Design review of a minibinder against glutaredoxin 2

The site on glutaredoxin 2 from Ectothiorhodospiraceae posed a problem of mixed chemistry. Its helices, strands and loops presented charged and polar groups beside nonpolar ones, so a binder had to cover hydrophobic surface without burying an unpaired charge.

Target sequence: MPDSGGTGCQQVPRLTLYFREGCGLCEQMHAELSVLESRYTFALERIDIDEDPRLVARFNAKVPVLAVDGEILCCHYLDTSALIDELTRHD

Starting binder, 87 residues: SEEEFIEEILSIFDAYLKDPKKVEKYAKKIEKAFEKFFKKEGLSKEEFAEIINKVDYILAERANKSGSKDAFKFLDLMSDIAIEILQ

Backbone model:
Amino acid sequence: MPDSGGTGCQQVPRLTLYFREGCGLCEQMHAELSVLESRYTFALERIDIDEDPRLVARFNAKVPVLAVDGEILCCHYLDTSALIDELTRHD
Amino acid sequence: SEEEFIEEILSIFDAYLKDPKKVEKYAKKIEKAFEKFFKKEGLSKEEFAEIINKVDYILAERANKSGSKDAFKFLDLMSDIAIEILQ
């Protein structure tokens, strides 16, 4: 991805993992994302929903939630195929 | 009843996915369903929030299986409306 465009600086996909402490599914998804980091280029931000009441209201029953560039891709379990499609997508 | 409420929300969800650009229309439908159920059952805010969490979980599983980004936008809309009612 670093050399894909040939038109100068290119932004990497930005992944956001909304999680909660003590959440086994959240830890599983983070581990799977960590494996993918060795194969694909992306930025990963992790947000603990319990630090913001608005995030709790939004995601309490949904964590872990993975968003790509601000759009939710999947919840509860990683959709690996969908994520790889997003990471390899060309405009 | 709780079952009837859940079925009503699921019906609104399905309709929304066929016409997701009419956000305000479906927001009003959700709001009316939430207020009707909340008032009719005489629920405390805590009891209502617990039932909303159940509905939210059901819809999250449906949204995840659907592969539709619009399905997740519906969940956000529902959460926003629930917050307004509980404040």

Nothing was measured experimentally; all structures and binding effects were computational predictions. A script chose the changes, and each mutant was built from and compared with the baseline, the best design up to that point. Residues belong to the binder unless marked as the target's.

Mutant 1. F72→Y added a hydroxyl to a ring on helix 4, whose contacts were unknown because the starting design had no reliable pose. Benchmarked against the baseline, the mutant ranked about equally for predicted binding and was not kept. Its placement stayed uncertain, and the hydroxyl apparently made little difference.

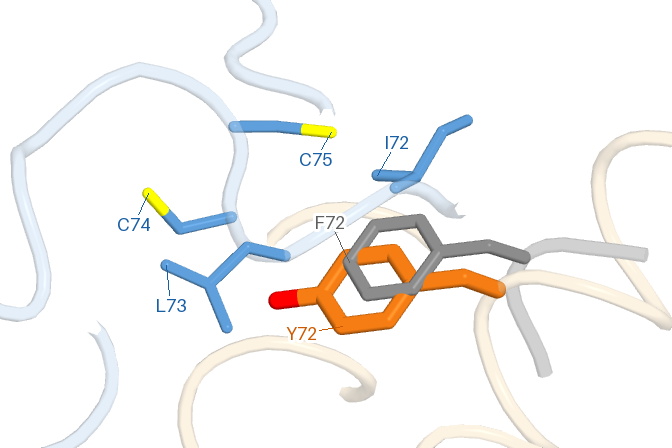
F72→Y near target I72, L73, C74 and C75, with the old side chain gray, the new one orange and target residues blue. Each close-up shows one of several predicted models, with close polar atoms joined by dashes; the text follows the consensus of the predictions, so the two can differ.

Mutant 2. F72→M and K73→A removed a ring and a positive charge from helix 4, where contacts were still undefined. Per the model, the pair probably impaired recognition of the target. No dependable pose emerged, and the two effects could not be separated.

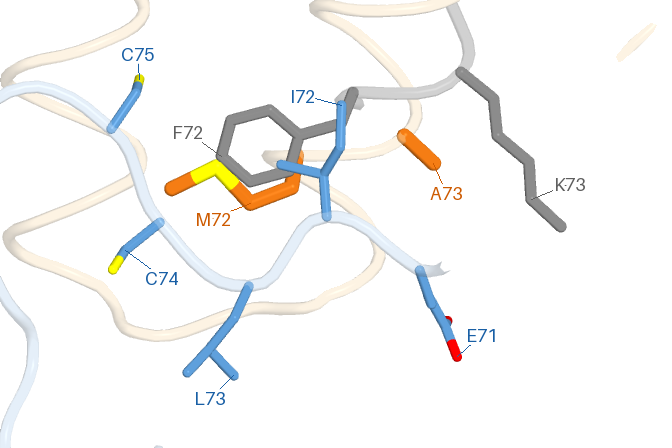
F72→M and K73→A with target E71, I72, L73, C74 and C75.

Mutant 3. D56→L replaced an acid on helix 3 with a hydrophobic residue, and L75→M put a more flexible chain on helix 4. Neither original residue had known contacts. Predicted affinity for the target worsened. The mutant could not be placed reliably, leaving the cause unexplained.

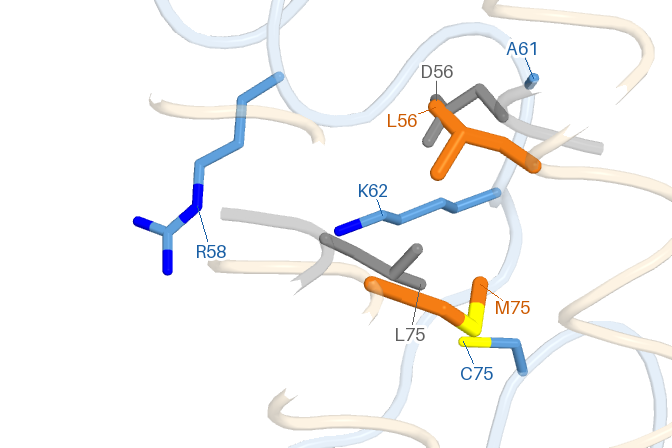
D56→L and L75→M with target R58, A61, K62 and C75.

Mutant 4. F72→I exchanged the ring, still without known partners, for a branched aliphatic chain. According to the prediction, the mutant bound the target worse than the baseline. Its pose was unresolved, but the contrast with tyrosine suggested a preference for an aromatic residue.

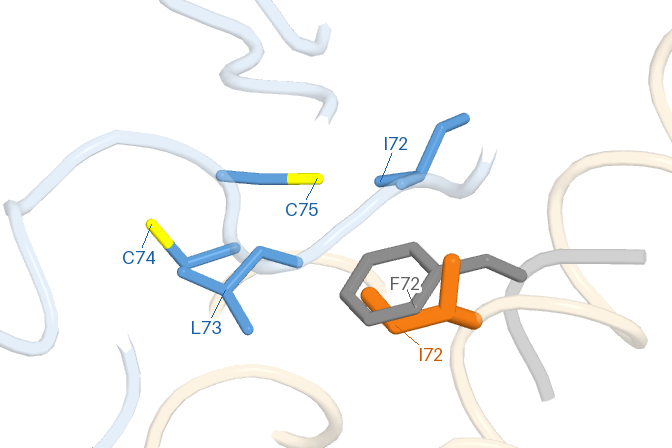
F72→I beside target I72, L73, C74 and C75.

Mutant 5. D76→E lengthened a helix 4 acid, of unknown contacts, by one methylene. The mutant ranked higher than the baseline for predicted binding and replaced it. A credible pose appeared, with E76 resting against target I72. The longer chain plausibly reached this nonpolar surface while keeping its charge exposed.

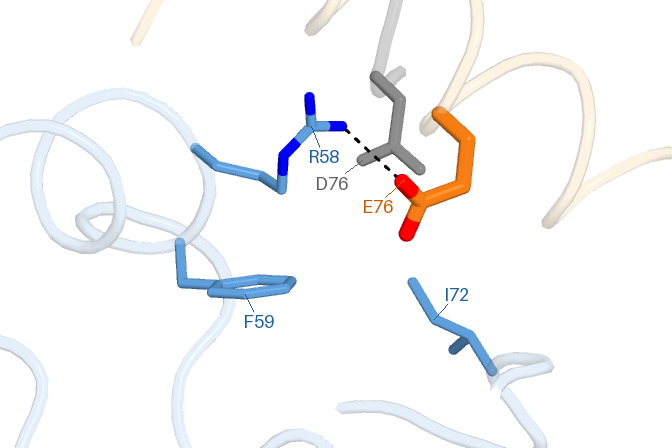
D76→E with target R58, F59 and I72.

Mutant 6. I83→D put an acid on helix 4 where isoleucine had lain against target A57 and R58. Per the model, the change probably impaired recognition severely. The pose became uncertain. Despite the nearby arginine, this position seemed to need nonpolar contact, which a short carboxylate supplies poorly.

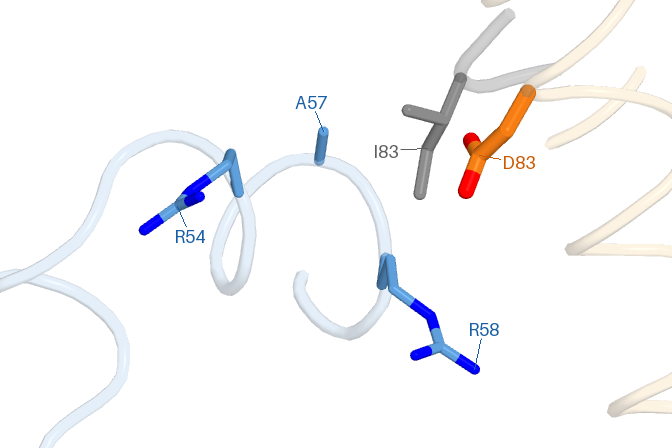
I83→D with target R54, A57 and R58.

Mutant 7. N53→T altered a helix 3 residue that touched target A61, while E76→W put a bulky ring where glutamate met target I72. Predicted affinity worsened greatly, and no reliable pose remained. Tryptophan may have crowded the interface or removed a useful charge, but the threonine could also have contributed.

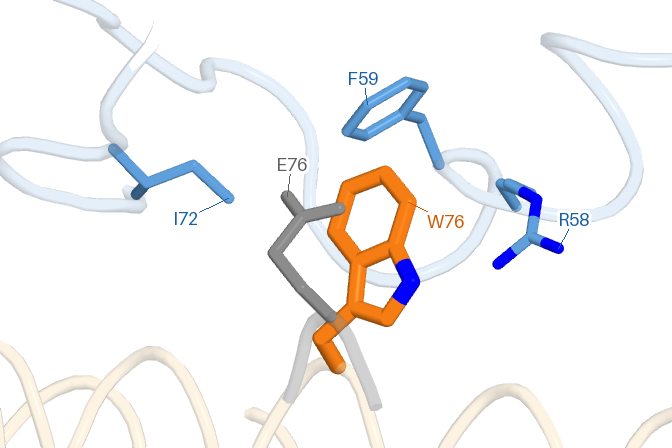
E76→W with target R58, F59 and I72.

Mutant 8. S11→N changed a helix 1 residue with no lasting target contact, and E76→D shortened the acid lying against target I72. According to the prediction, the mutant bound worse than the baseline. N11 found no steady partner. D76 formed a salt bridge with target R58 while D80 lost its own, so the shorter acid may merely have displaced an existing partner.

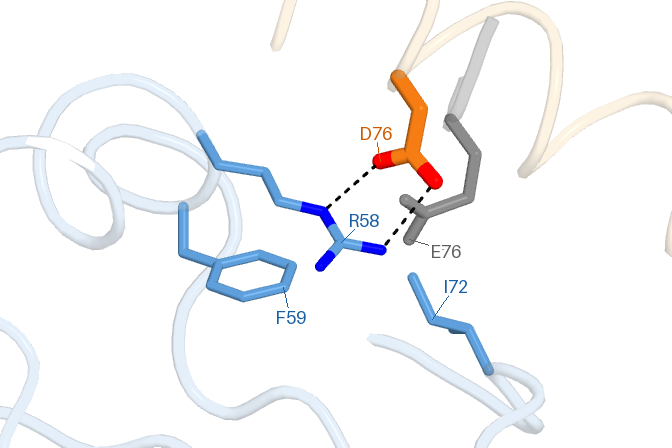
E76→D with target R58, F59 and I72.

Mutant 9. A60→H introduced a polar ring on helix 3, where a methyl group had touched target C75. Benchmarked against the baseline, the mutant ranked far lower for predicted binding. It had no well-defined pose, possibly because histidine was too large for the gap.

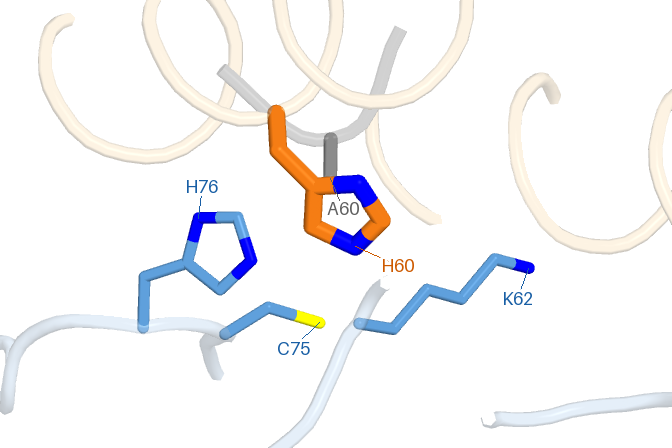
A60→H with target K62, C75 and H76.

Mutant 10. A60→F placed a nonpolar ring at the same contact with target C75. Per the model, recognition was probably much impaired, and the placement was again uncertain. Similar results from rings of different polarity pointed to size as the likely problem.

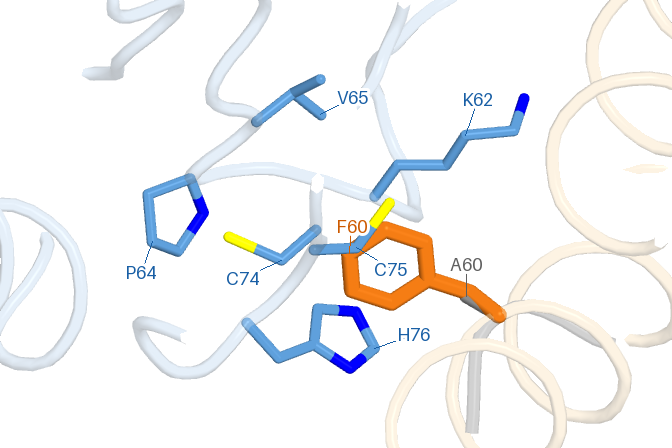
A60→F overlaid on the earlier design's pose, with target K62, P64, V65, C74, C75 and H76.

Mutant 11. F34→M changed a helix 2 residue without steady target contact, and E76→D again shortened the neighbor of target I72. Predicted affinity worsened, and the complex could not be modelled with confidence. Neither change was isolated here, although the result agreed with the preference for glutamate in mutant 5.

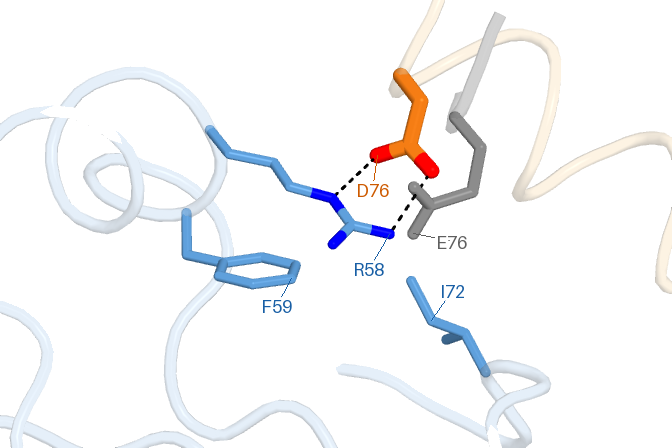
E76→D beside target R58, F59 and I72.

Mutant 12. S79→A removed the hydroxyl from a helix 4 serine that touched target R58 and hydrogen-bonded to target K62. According to the prediction, the mutant bound better than the baseline, and the change was carried forward alongside E76. A79 kept the contact with target R58 and gave up the hydrogen bond. Alanine's stronger helix preference and easier burial may have outweighed that loss.

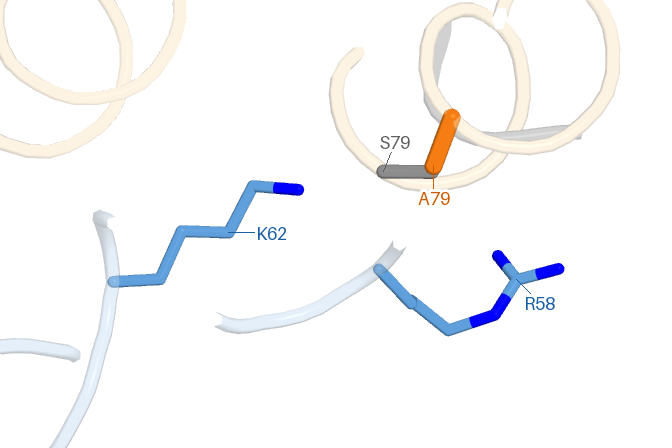
S79→A with target R58 and K62.

Mutant 13. I83→Q substituted a neutral amide for the isoleucine against target A57 and R58. The mutant ranked far below the baseline for predicted binding and lacked a trustworthy pose. Taken with the aspartate result, this suggested that losing the hydrophobic side chain was costly even when no charge was added.

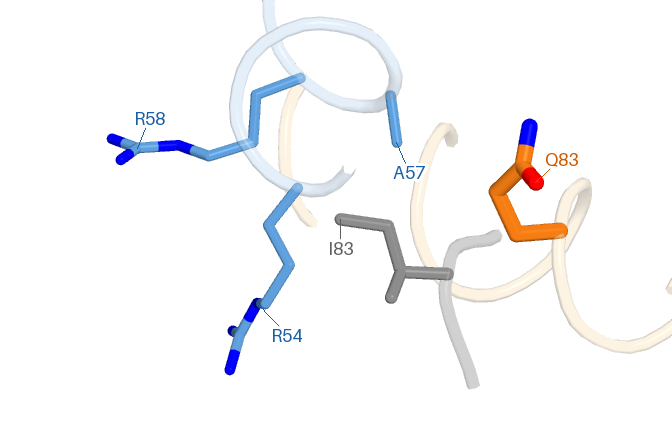
I83→Q with target R54, A57 and R58.

Mutant 14. F72→I recurred, now in a baseline where the ring lay across target I72, L73, C74 and C75. Per the model, it probably impaired recognition sharply. The binder could no longer be placed reliably. A compact, β-branched chain presumably could not cover the strand as a broad ring did.

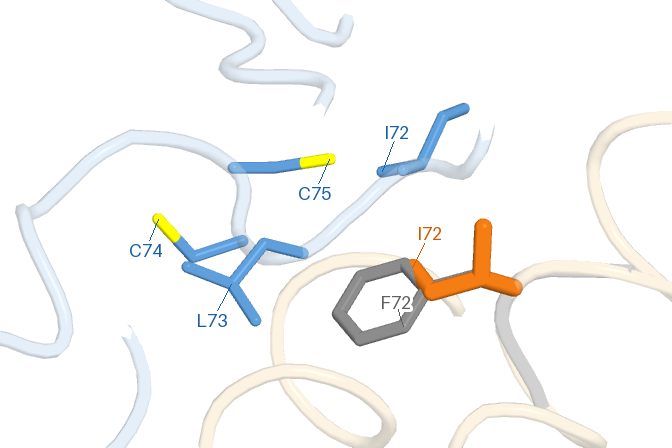
F72→I overlaid on the earlier design's pose, with target I72, L73, C74 and C75.

Mutant 15. F34→L reduced the size of a hydrophobic helix 2 residue that had no persistent contact with the target. Predicted affinity improved, and the mutant became the baseline. L34 made no steady contact either, and a salt bridge between E76 and target R58 was lost. The contacts did not explain the gain; altered packing within the binder was one possibility.

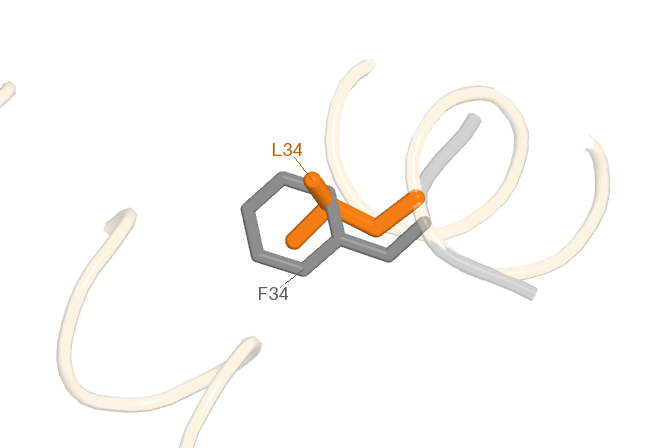
F34→L, with no target residue near enough to be drawn.

Mutant 16. F72→L put another aliphatic residue in place of the ring spanning target I72 through C75. According to the prediction, the mutant bound far worse than the baseline. No convincing pose remained. Because leucine is hydrophobic and suits helices, the missing ring seemed a better explanation than β-branching for the losses at this position.

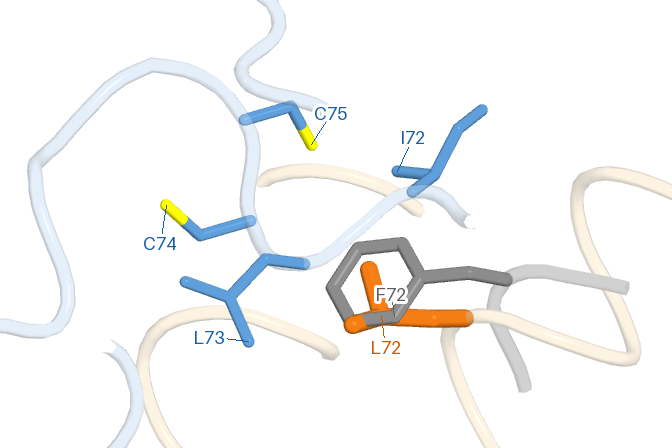
F72→L with target I72, L73, C74 and C75.

Mutant 17. E61→S shortened a helix 3 residue that touched and hydrogen-bonded to target H76, and I83→Q replaced the isoleucine against target A57 and R58. Predicted affinity worsened greatly. S61 only grazed target H76, and Q83 scarcely reached target R54 and A57. A60 lost contact with target C75, while A79 and D80 lost their interactions with target R58. New interactions of N64, K69 and E76 with the target's Y77 backbone, E71 and R58, respectively, did not compensate. Given mutant 13, Q83 could have accounted for the decline, and the effect of S61 remained unknown.

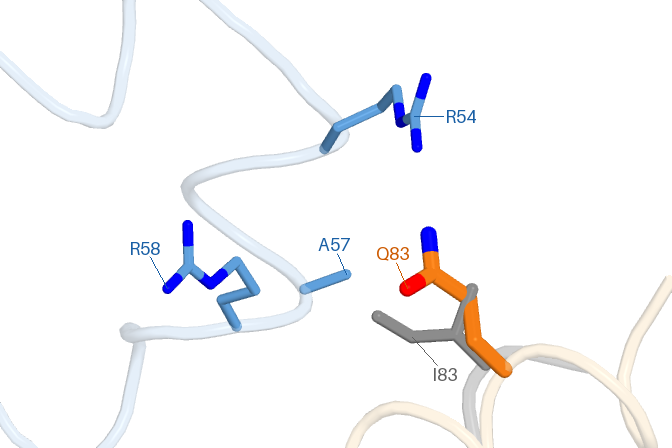
I83→Q beside target R54, A57 and R58.

Mutant 18. N53→D and A60→V changed two helix 3 residues that touched target A61 and C75, respectively. Benchmarked against the baseline, the mutant ranked higher for predicted binding, and both changes were kept. D53 hydrogen-bonded to target N60 and lay against target N60 and A61. V60 reached target K62, C75 and H76, although E61 stopped packing against that histidine. Valine may have filled a space too small for a ring, but either change could have produced the gain.

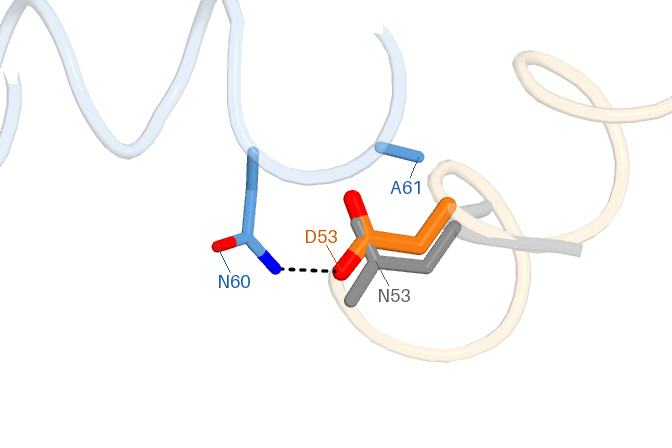
N53→D with target N60 and A61.

Mutant 19. L75→Q introduced an amide on helix 4, where leucine had only brushed target K62. Per the model, the change probably impaired recognition, and it was dropped. Q75 made fuller contact with target K62, so the contacts alone did not explain the decline. Leucine may have supported the binder's own packing.

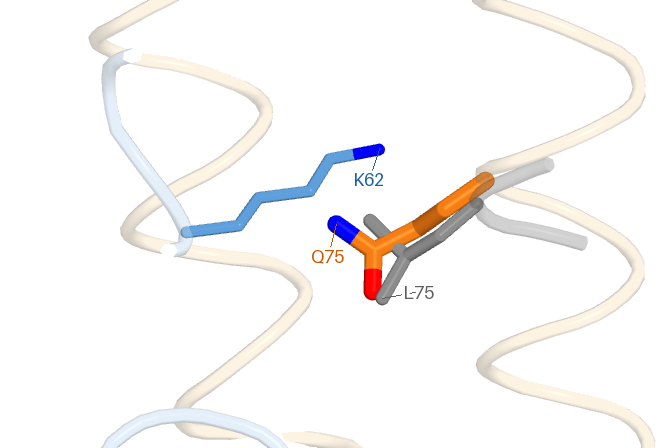
L75→Q with target K62.

The best design overall was mutant 18, carrying F34→L, N53→D, A60→V, D76→E and S79→A. It ranked far above the start for predicted binding, and its interface was modelled with confidence.

Final sequence: SEEEFIEEILSIFDAYLKDPKKVEKYAKKIEKALEKFFKKEGLSKEEFAEIIDKVDYILVERANKSGSKDAFKFLELMADIAIEILQ

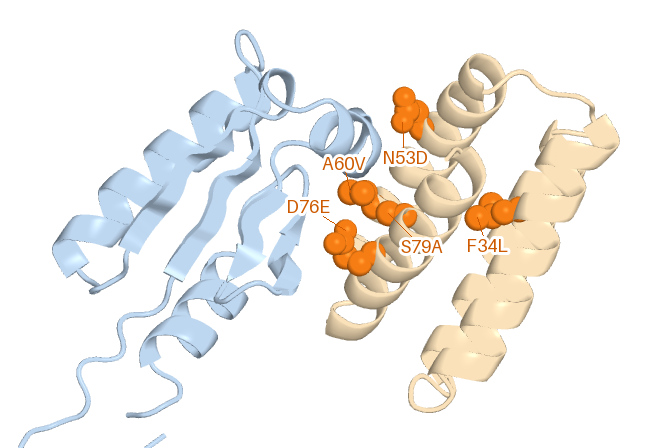
The final complex, with the target pale blue, the binder pale orange and side chains that differ from the start as orange spheres.

The predictions favored an interface built on helices 3 and 4. Helix 4 needed an aromatic ring at 72, lying across target I72 through C75, and a hydrophobic residue at 83 against target A57 and R58. Between them, glutamate was preferred to aspartate at 76, and alanine to serine at 79. In the final model E76 touched target I72, both E76 and D80 formed salt bridges with target R58, and A79 rested against the same arginine. K69 paired with target E86.

On helix 3, the predictions favored aspartate at 53, beside target N60, together with a small nonpolar residue at 60, beside target C75. D56 touched target K62, Y57 lay against target H76, and N64 hydrogen-bonded to the backbone of target C75, although these three, like K69 and D80, were never changed alone. Leucine was preferred at 34 and 75 despite little or no target contact. The changes to avoid, according to the predictions, were rings at 60, aliphatic replacements at 72, and polar or charged side chains at 83.